The target is a DUF1735 domain-containing protein from Emticicia.

Target sequence: MKKTIYILFLGLIILASACEKKDPFVDRVVSPLLFLVIDDNGVASSGLTTEPTVSSKISKDVTFSVKLVELDKTNILDNTKGIDSLAVKSLPISLSIRGGAKIGDLTTNEKGMARLTKSWVDLGIAAPKAGTTVLLSWSGTYKDVKFTKYTRVQGAN

Starting binder: SEELRRKIEELREELEEIAEEYGEEQYKEAFEDLEDLERVVEQMPQMDEEEAKRILKRLVFFIRVDVGNDLEDAYKFAQKAKEVYDLL

The predicted pose of the binder on its target:
């Protein structure tokens, strides 16, 4: 049984019960995953920035903080209703140097947040300076859809 | 407006190019949202203008999120989406 969403257009309910397979044309059961990068002040990126950059002091280890939310598109066409942000909990995520070695694995918590701390040496940088840039790749699978997100860390005094 | 429709067609063309290069299946959500965008634009003359604009802005946002920023072509797509948004 597929979850076919013609109820909004035709007044008919077609329930696609969870067959074990995905059908991308049945309905909008998969909502977009918003990948937010959290800076050292706890400020989240918008999720719309191509390659968000977090500044990290060269005198400290680098902390990688992210928040993952699913945006609920149920009411997308109804301007009187908001869009809910739902935490993506217990999701495994891999962090790597872009095109390079894996830095570590993370798992989101009950608030959809994940954090990892690494030294500059662990990132392959023995002597960071202001402007030192590390290109990062985040990957995972959410509801059977693979994702890859790119971020940057830039050293600062 | 005719400029809005033209920019939406440019956005569709860019999405089609991305989907052809990287796989159509993973962009089905983006295409569904784009179809909704096109439908709302067709219905716009029968809608409250500010309501229609809010819905259209929200749809453009979701199309942008659906494509993401994990592609080398994400910059070009984001520019096309911004061009649509700026007309709203």
């Amino acid at each position: 049984m597929k979850k076919t969403i013609y109820i909004l257009f035709l007044g008919l309910i077609i329930l696609a019960s969870a067959c074990e397979k995905k059908d991308p044309f049945v309905d909008r059961v998969v909502s977009p995953l918003l990948f937010l990068v959290i800076d050292d002040n706890g400020v989240a990126s918008s999720g719309l920035t191509t390659e968000p950059t977090v500044s990290s002091k060269i005198s400290k280890d680098v902390t990688f903080s992210v928040k993952l939310v699913e945006l609920d598109k149920t009411n997308i066409l109804d301007n009187t209703k908001g869009i809910d942000s739902l935490a993506v909990k217990s999701l495994p995520i891999s962090l790597s140097i872009r095109g390079g070695a894996k830095i570590g694995d993370l798992t989101t918590n009950e608030k959809g947040m994940a954090r990892l701390t690494k030294s500059w040496v662990d990132l392959g940088i023995a002597a960071p300076k202001a402007g030192t840039t590390v290109l990062l790749s985040w990957s995972g699978t959410y509801k059977d859809v693979k994702f890859t997100k790119y971020t940057r860390v830039q050293g600062a005094n | 407006s005719e400029e809005l429709r033209r920019k939406i067609e440019e956005l569709r063309e860019e999405l089609e190019e991305i989907a052809e290069e990287y796989g159509e299946e993973q962009y089905k959500e983006a295409f569904e949202d784009l179809e909704d965008l096109e439908r709302v634009v067709e219905q716009m003359p029968q809608m409250d203008e500010e309501e229609a604009k809010r819905i259209l802005k929200r749809l453009v946002f979701f199309i942008r999120v659906d494509v993401g920023n994990d592609l080398e072509d994400a910059y070009k797509f984001a520019q096309k989406a911004k061009e649509v948004y700026d007309l709203l």

Nothing here was measured; all structures and binding effects are computational predictions.

## Trial 1: L59H

L59H changed the binder's helix 3. The starting design had no reliable pose, so L59 had no assignable contacts. Predicted affinity sank below that of the start. The variant's placement was just as uncertain, leaving the loss unexplained.

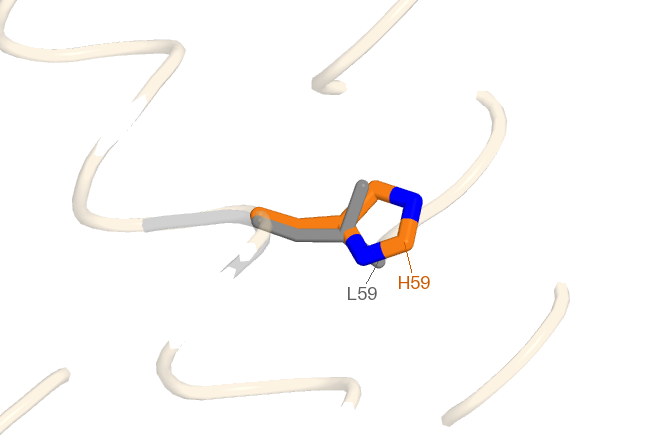
L59H, with the old binder overlaid on the new pose and no target residue near enough to draw; close-ups show old side chains gray, new ones orange and target residues blue. Only one of the repeated predictions is pictured each time, with dashes for its possible hydrogen bonds; only those that persist from model to model count as bonds in the text.

## Trial 2: D66N/L71F

D66N/L71F removed a charge from helix 3 and enlarged a hydrophobic residue in helix 4, neither with known partners. With both installed, the model gave an inferior binder. It still had no dependable pose to suggest why.

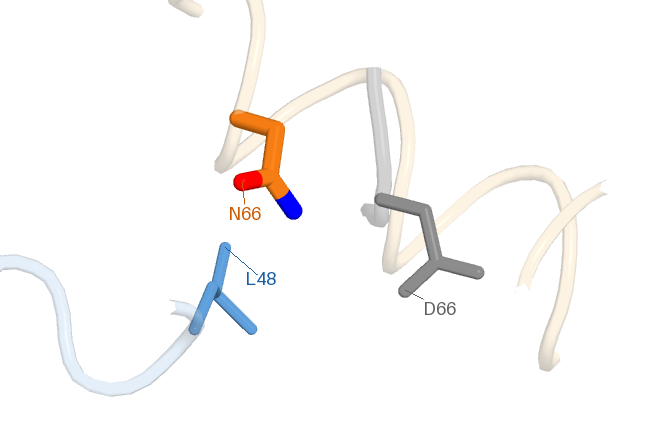
D66N and target L48, with the old binder overlaid on the new pose.

## Trial 3: E32I/D70E

E32I/D70E altered two acidic residues with no established contacts, in helix 2 and a loop. The predicted outcome against the start was a wash. The binding mode remained unresolved, and neither change was kept.

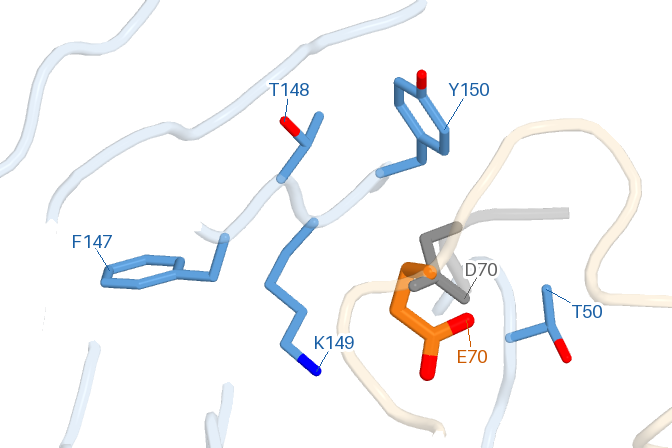
D70E with target T50 and F147 through Y150.

## Trial 4: E51M/R54Y

E51M/R54Y replaced two charged helix 3 residues whose partners were likewise unknown. Per the model, binding moved neither up nor down. The larger hydrophobic surface brought no settled pose, and the starting design stayed.

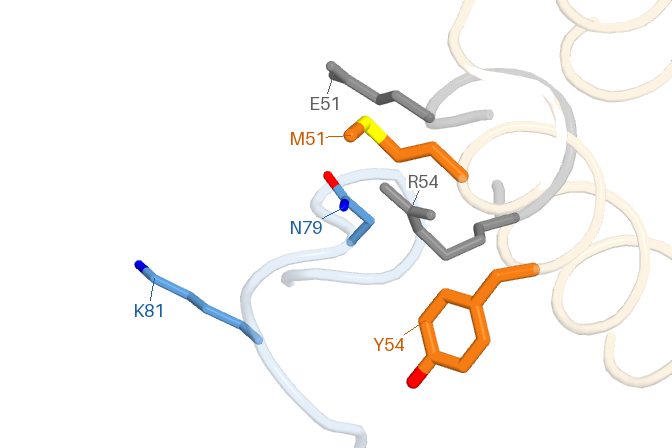
E51M/R54Y with target N79 and K81.

## Trial 5: R58H/F62Y

R58H/F62Y changed residues a turn apart on helix 3, again without a trustworthy interface to read. The computed effect was unfavorable. The variant could not be placed reliably either, so no contact accounted for it.

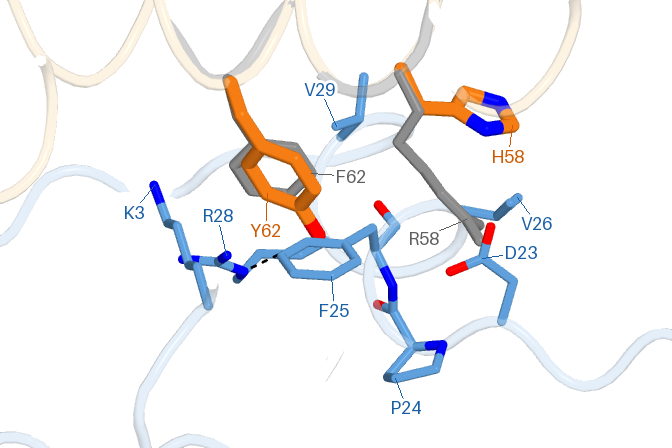
R58H/F62Y with target K3, D23 through V26, R28 and V29, the old binder overlaid on the new pose.

## Trial 6: F62V/D66M

F62V/D66M shrank an aromatic residue and replaced an acid on helix 3, both without defined contacts. Predicted affinity rose above the start, making this the best design so far.

A credible pose emerged, with V62 against target K73 and I76, and M66 against target P32. Compact or flexible nonpolar side chains plausibly suited this patch better than a bulky ring and a carboxylate, although the two changes could not be credited separately.

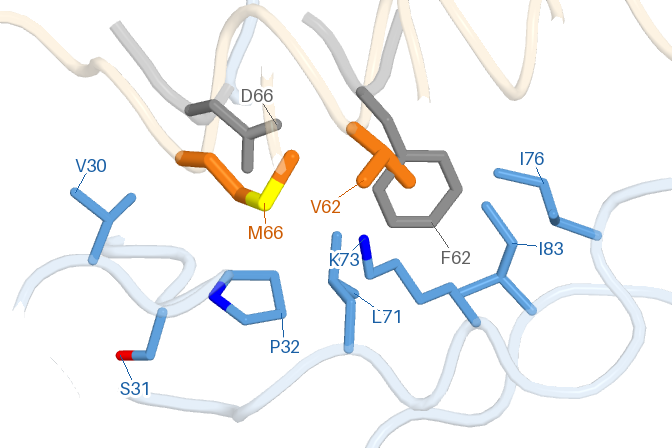
F62V/D66M with target V30, S31, P32, L71, K73, I76 and I83.

## Trial 7: R54L

R54L replaced a helix 3 arginine that hydrogen-bonded to target N79. With leucine installed, the predicted binder was far inferior to the best design so far.

The pose became unreliable. Leucine's side chain cannot hydrogen-bond, so this interface probably depended on a long polar residue here. R54Y had been tolerated in trial 4, but in a design with no defined pose to lose.

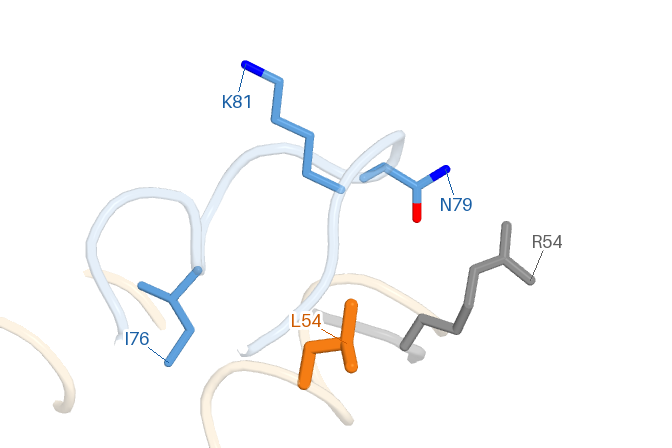
R54L with target I76, N79 and K81, the variant overlaid on the earlier pose.

## Trial 8: R64M/A78M

R64M/A78M introduced methionines in helices 3 and 4. R64 had hydrogen-bonded to the backbone of target G47 and rested against L48, while A78 only grazed target T50. The computed outcome was a gain over the best design so far, and both changes were kept.

M64 retained the L48 contact without the hydrogen bond, and M78 packed against T50. Elsewhere, binder E29 met target V29, binder E51 hydrogen-bonded to target N79, and binder E72 to target Y150. Better nonpolar coverage of the L48/T50 loop may have helped, but neither methionine was tested alone.

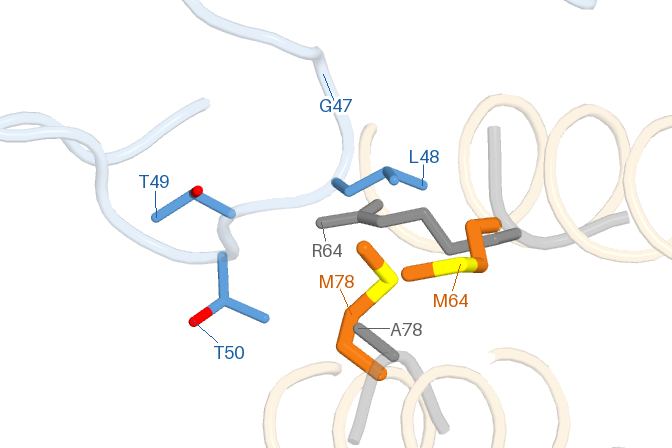
R64M/A78M with target G47, L48, T49 and T50.

## Trial 9: K82N

K82N shortened a helix 4 lysine that had no persistent target contact. Per the model, binding moved sharply downward from the best design so far.

The pose lost its definition, which direct contacts did not explain. Asparagine forms helices less readily than lysine, so an effect on the binder's fold was possible.

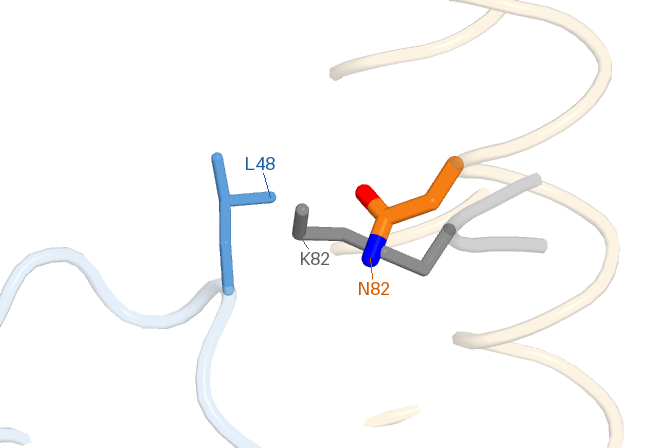
K82N with target L48, the variant overlaid on the earlier pose.

## Trial 10: Q26A/E29Y

Q26A/E29Y changed helix 2. Q26 had shared a backbone-to-backbone hydrogen bond with target V30, and E29 had touched target V29 and formed a salt bridge with K73. The predicted effect relative to the best design so far was strongly unfavorable.

No reliable pose survived. Alanine can still make backbone bonds, whereas tyrosine cannot replace an acid's charge, so the salt bridge was a plausible suspect, though not an isolated one.

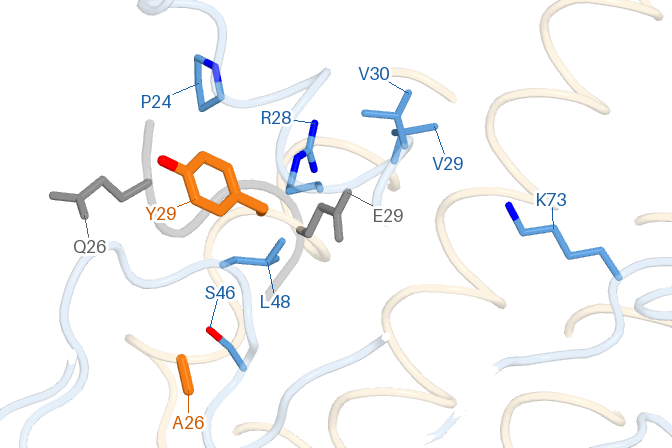
Q26A/E29Y with target P24, R28, V29, V30, S46, L48 and K73.

## Trial 11: I55N

I55N made a helix 3 residue polar where it lay against target L77. Predicted affinity rose far above the best design so far, and the change was carried forward.

N55 kept the L77 contact and hydrogen-bonded to target N79. Binder R58 also bonded to N79, giving up bonds to the target backbone at D78 and K81. Binder D33 reached target K73, while binder D36 left L77. A small amide probably suited this boundary between nonpolar and polar surface, and the rearranged neighbors may have contributed.

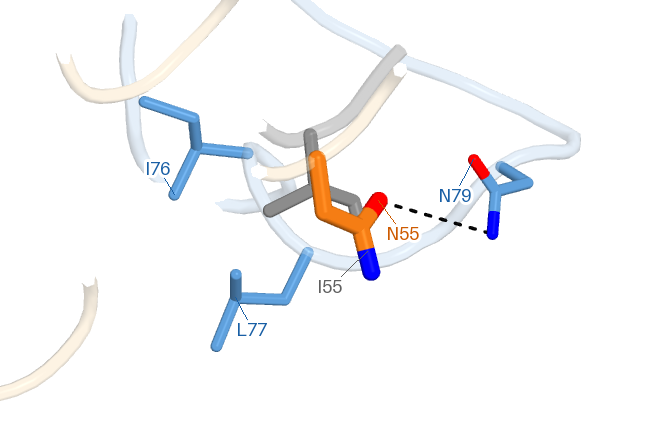
I55N with target I76, L77 and N79.

## Trial 12: D48S/D73E

D48S/D73E changed a binder loop and helix 4, where neither aspartate touched the target consistently. With both installed, the modelled binder was much weaker than the best design so far. Its placement became uncertain, and no direct contact explained why.

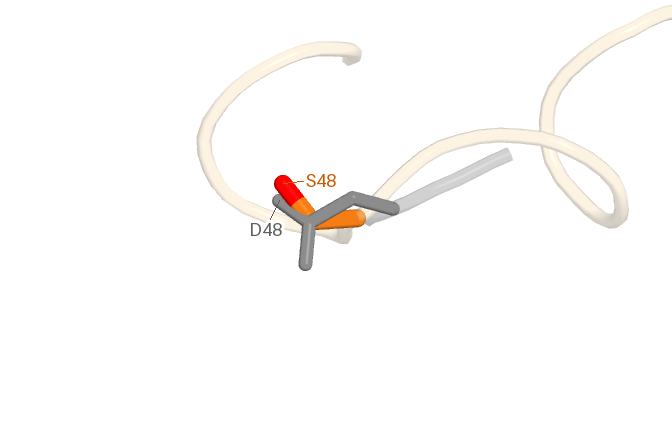
D48S, with no target residue near enough to draw.

## Trial 13: E24Y/F61L

E24Y/F61L added a ring to helix 2 and removed one from helix 3. E24 had no lasting target contact, while F61 nestled against target L34, G47, L48 and L71. The predicted outcome was a large loss against the best design so far.

The model no longer settled on a pose. Leucine may have underfilled the hydrophobic site that phenylalanine occupied, although E24Y could also have mattered.

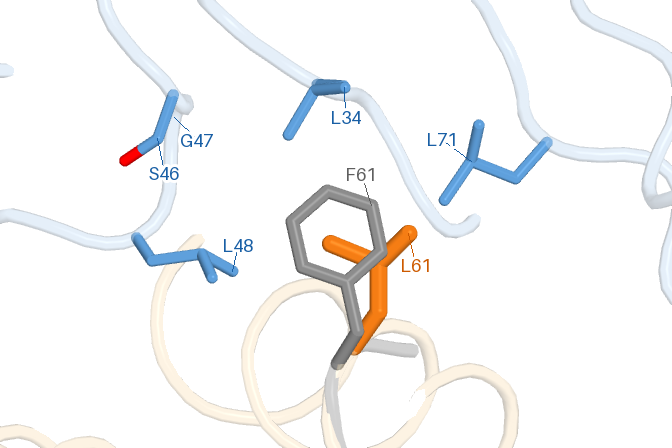
F61L with target L34, S46, G47, L48 and L71.

## Trial 14: E25V

E25V replaced a helix 2 glutamate that brushed target D27 and V29. Per the model, binding moved downward from the best design so far.

V25 made no stable contact. Binder R54 and R58 gained packing against target N79, and V62 against I83. However, the N55 hydrogen bond to N79 disappeared, as did packing of binder Q26 with target V30 and F61 with G47. The cost probably came from these shifts across the interface.

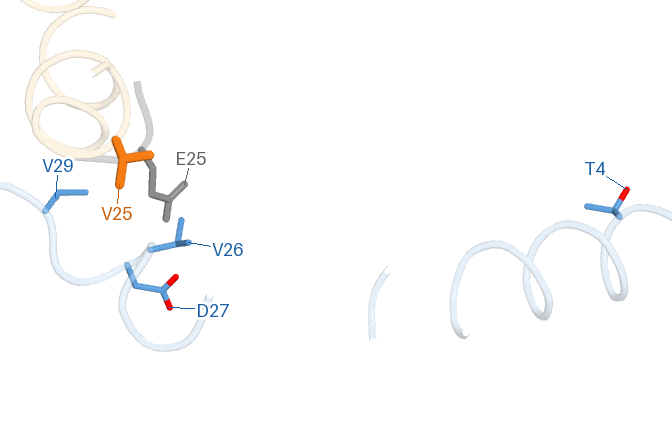
E25V with target T4, V26, D27 and V29.

## Trial 15: E25V/L71Q

E25V/L71Q combined the same valine with a change in helix 4. E25 had lightly touched target D27 and V29, and binder L71 had leaned on target Y150. The computed effect was favorable, and this pair became part of the best design so far.

Q71 hydrogen-bonded to the backbone of target T50, made a backbone-to-backbone bond with T148, and packed against K149 and Y150. V25 only skimmed target D27 through V29. Binder R58 gained packing with target N79 and V62 with I83, while N55 lost its N79 bond. Since E25V alone had hurt, the credit went to L71Q. Glutamine probably preserved the packing while satisfying a backbone group that leucine's side chain could not.

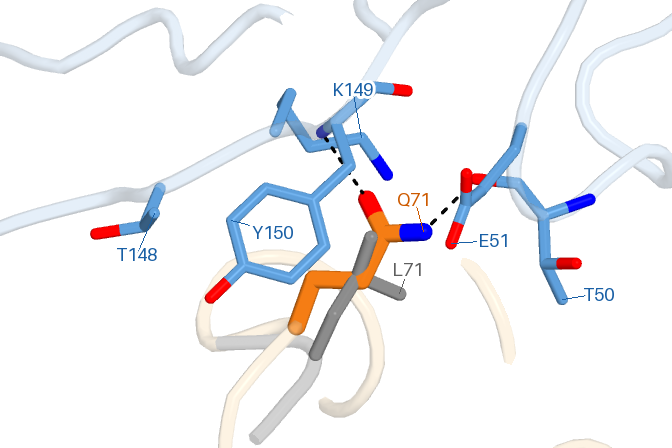
L71Q with target T50, E51, T148, K149 and Y150.

## Trial 16: R58Q/Q71T

R58Q/Q71T shortened two well-connected residues. R58 had hydrogen-bonded to target N79 and the I76 backbone, and lay against both, plus G82 and I83. Q71 had bridged target T50 and T148 through Y150. Predicted affinity sank far below the best design so far.

The variant had no convincing pose. Both replacements could still hydrogen-bond, so reach may have been the problem, but their effects were not separable.

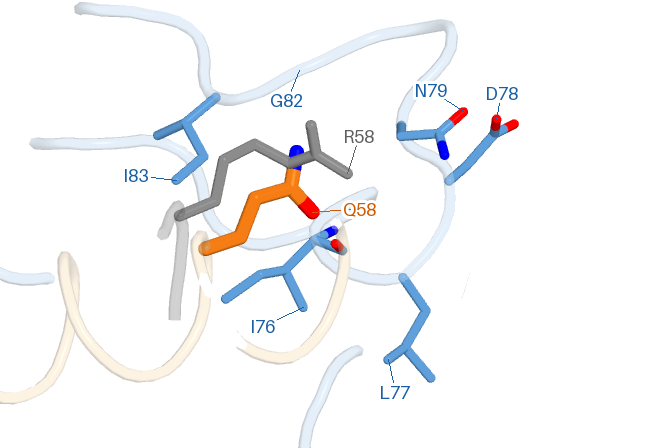
R58Q with target I76, L77, D78, N79, G82 and I83.

## Trial 17: E29D/D73E

E29D/D73E shortened an acid in helix 2 and lengthened one in helix 4. E29 had touched target V29 and K73 and salt-bridged to the latter; binder D73 had no regular partner. With both installed, the predicted binder was far inferior to the best design so far.

D29 hardly reached K73, and E73 remained unengaged. Binder Q26 lost its packing with target V30, while binder E51 gained a bond to target N79. Aspartate was probably too short for the salt bridge. D73E had also been in trial 12's large loss, however, and could have shared responsibility.

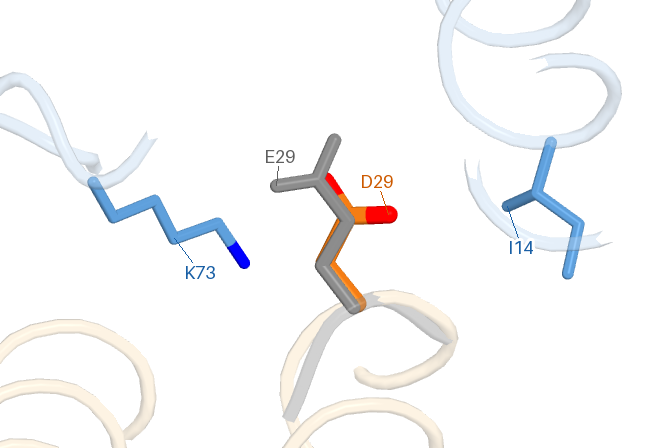
E29D with target I14 and K73, the old binder overlaid on the new pose.

## The final design and what the target wants

The overall best came from trial 15 and carried E25V/I55N/F62V/R64M/D66M/L71Q/A78M. It had a confidently modelled interface and far better predicted binding than the start.

Final binder: SEELRRKIEELREELEEIAEEYGEVQYKEAFEDLEDLERVVEQMPQMDEEEAKRNLKRLVFVIMVMVGNDQEDAYKFMQKAKEVYDLL

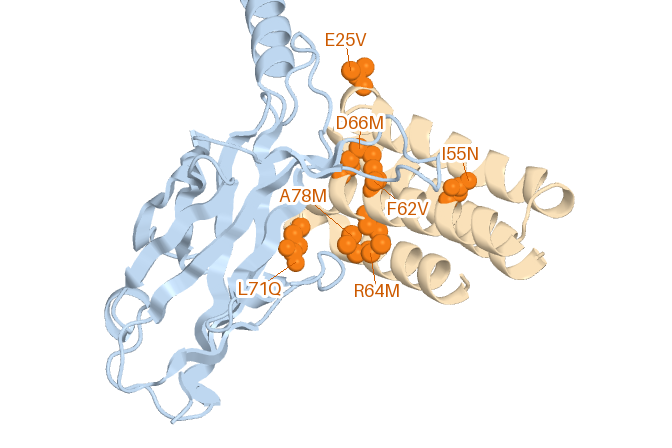
The final complex, target pale blue and binder pale orange, with side chains that differ from the start as orange spheres.

The predictions favored a nonpolar center on helix 3. Binder F61 and V65 covered target L34 and L71, V62 met I76 and I83, and M66 met V30 and P32. Flexible methionines at binder 64 and 78 covered target L48 and T50.

Around that center, they favored polar side chains of suitable length: R54, N55 and R58 along the target's I76 to N79 loop, E29 and D33 pairing with target K73, and Q71 reaching the target's T50 backbone. Binder N69 also bonded to target backbone, and E72 to Y150. The best-isolated gains, I55N and L71Q, both replaced hydrophobic residues with amides.

The predictions argued against leucine at binder 54, asparagine at 82 and valine at 25 on its own. Paired changes also cautioned, less conclusively, against shortening binder E29, R58, F61 or Q71, and against D73E. Even positions without steady target contacts were not safe to change freely.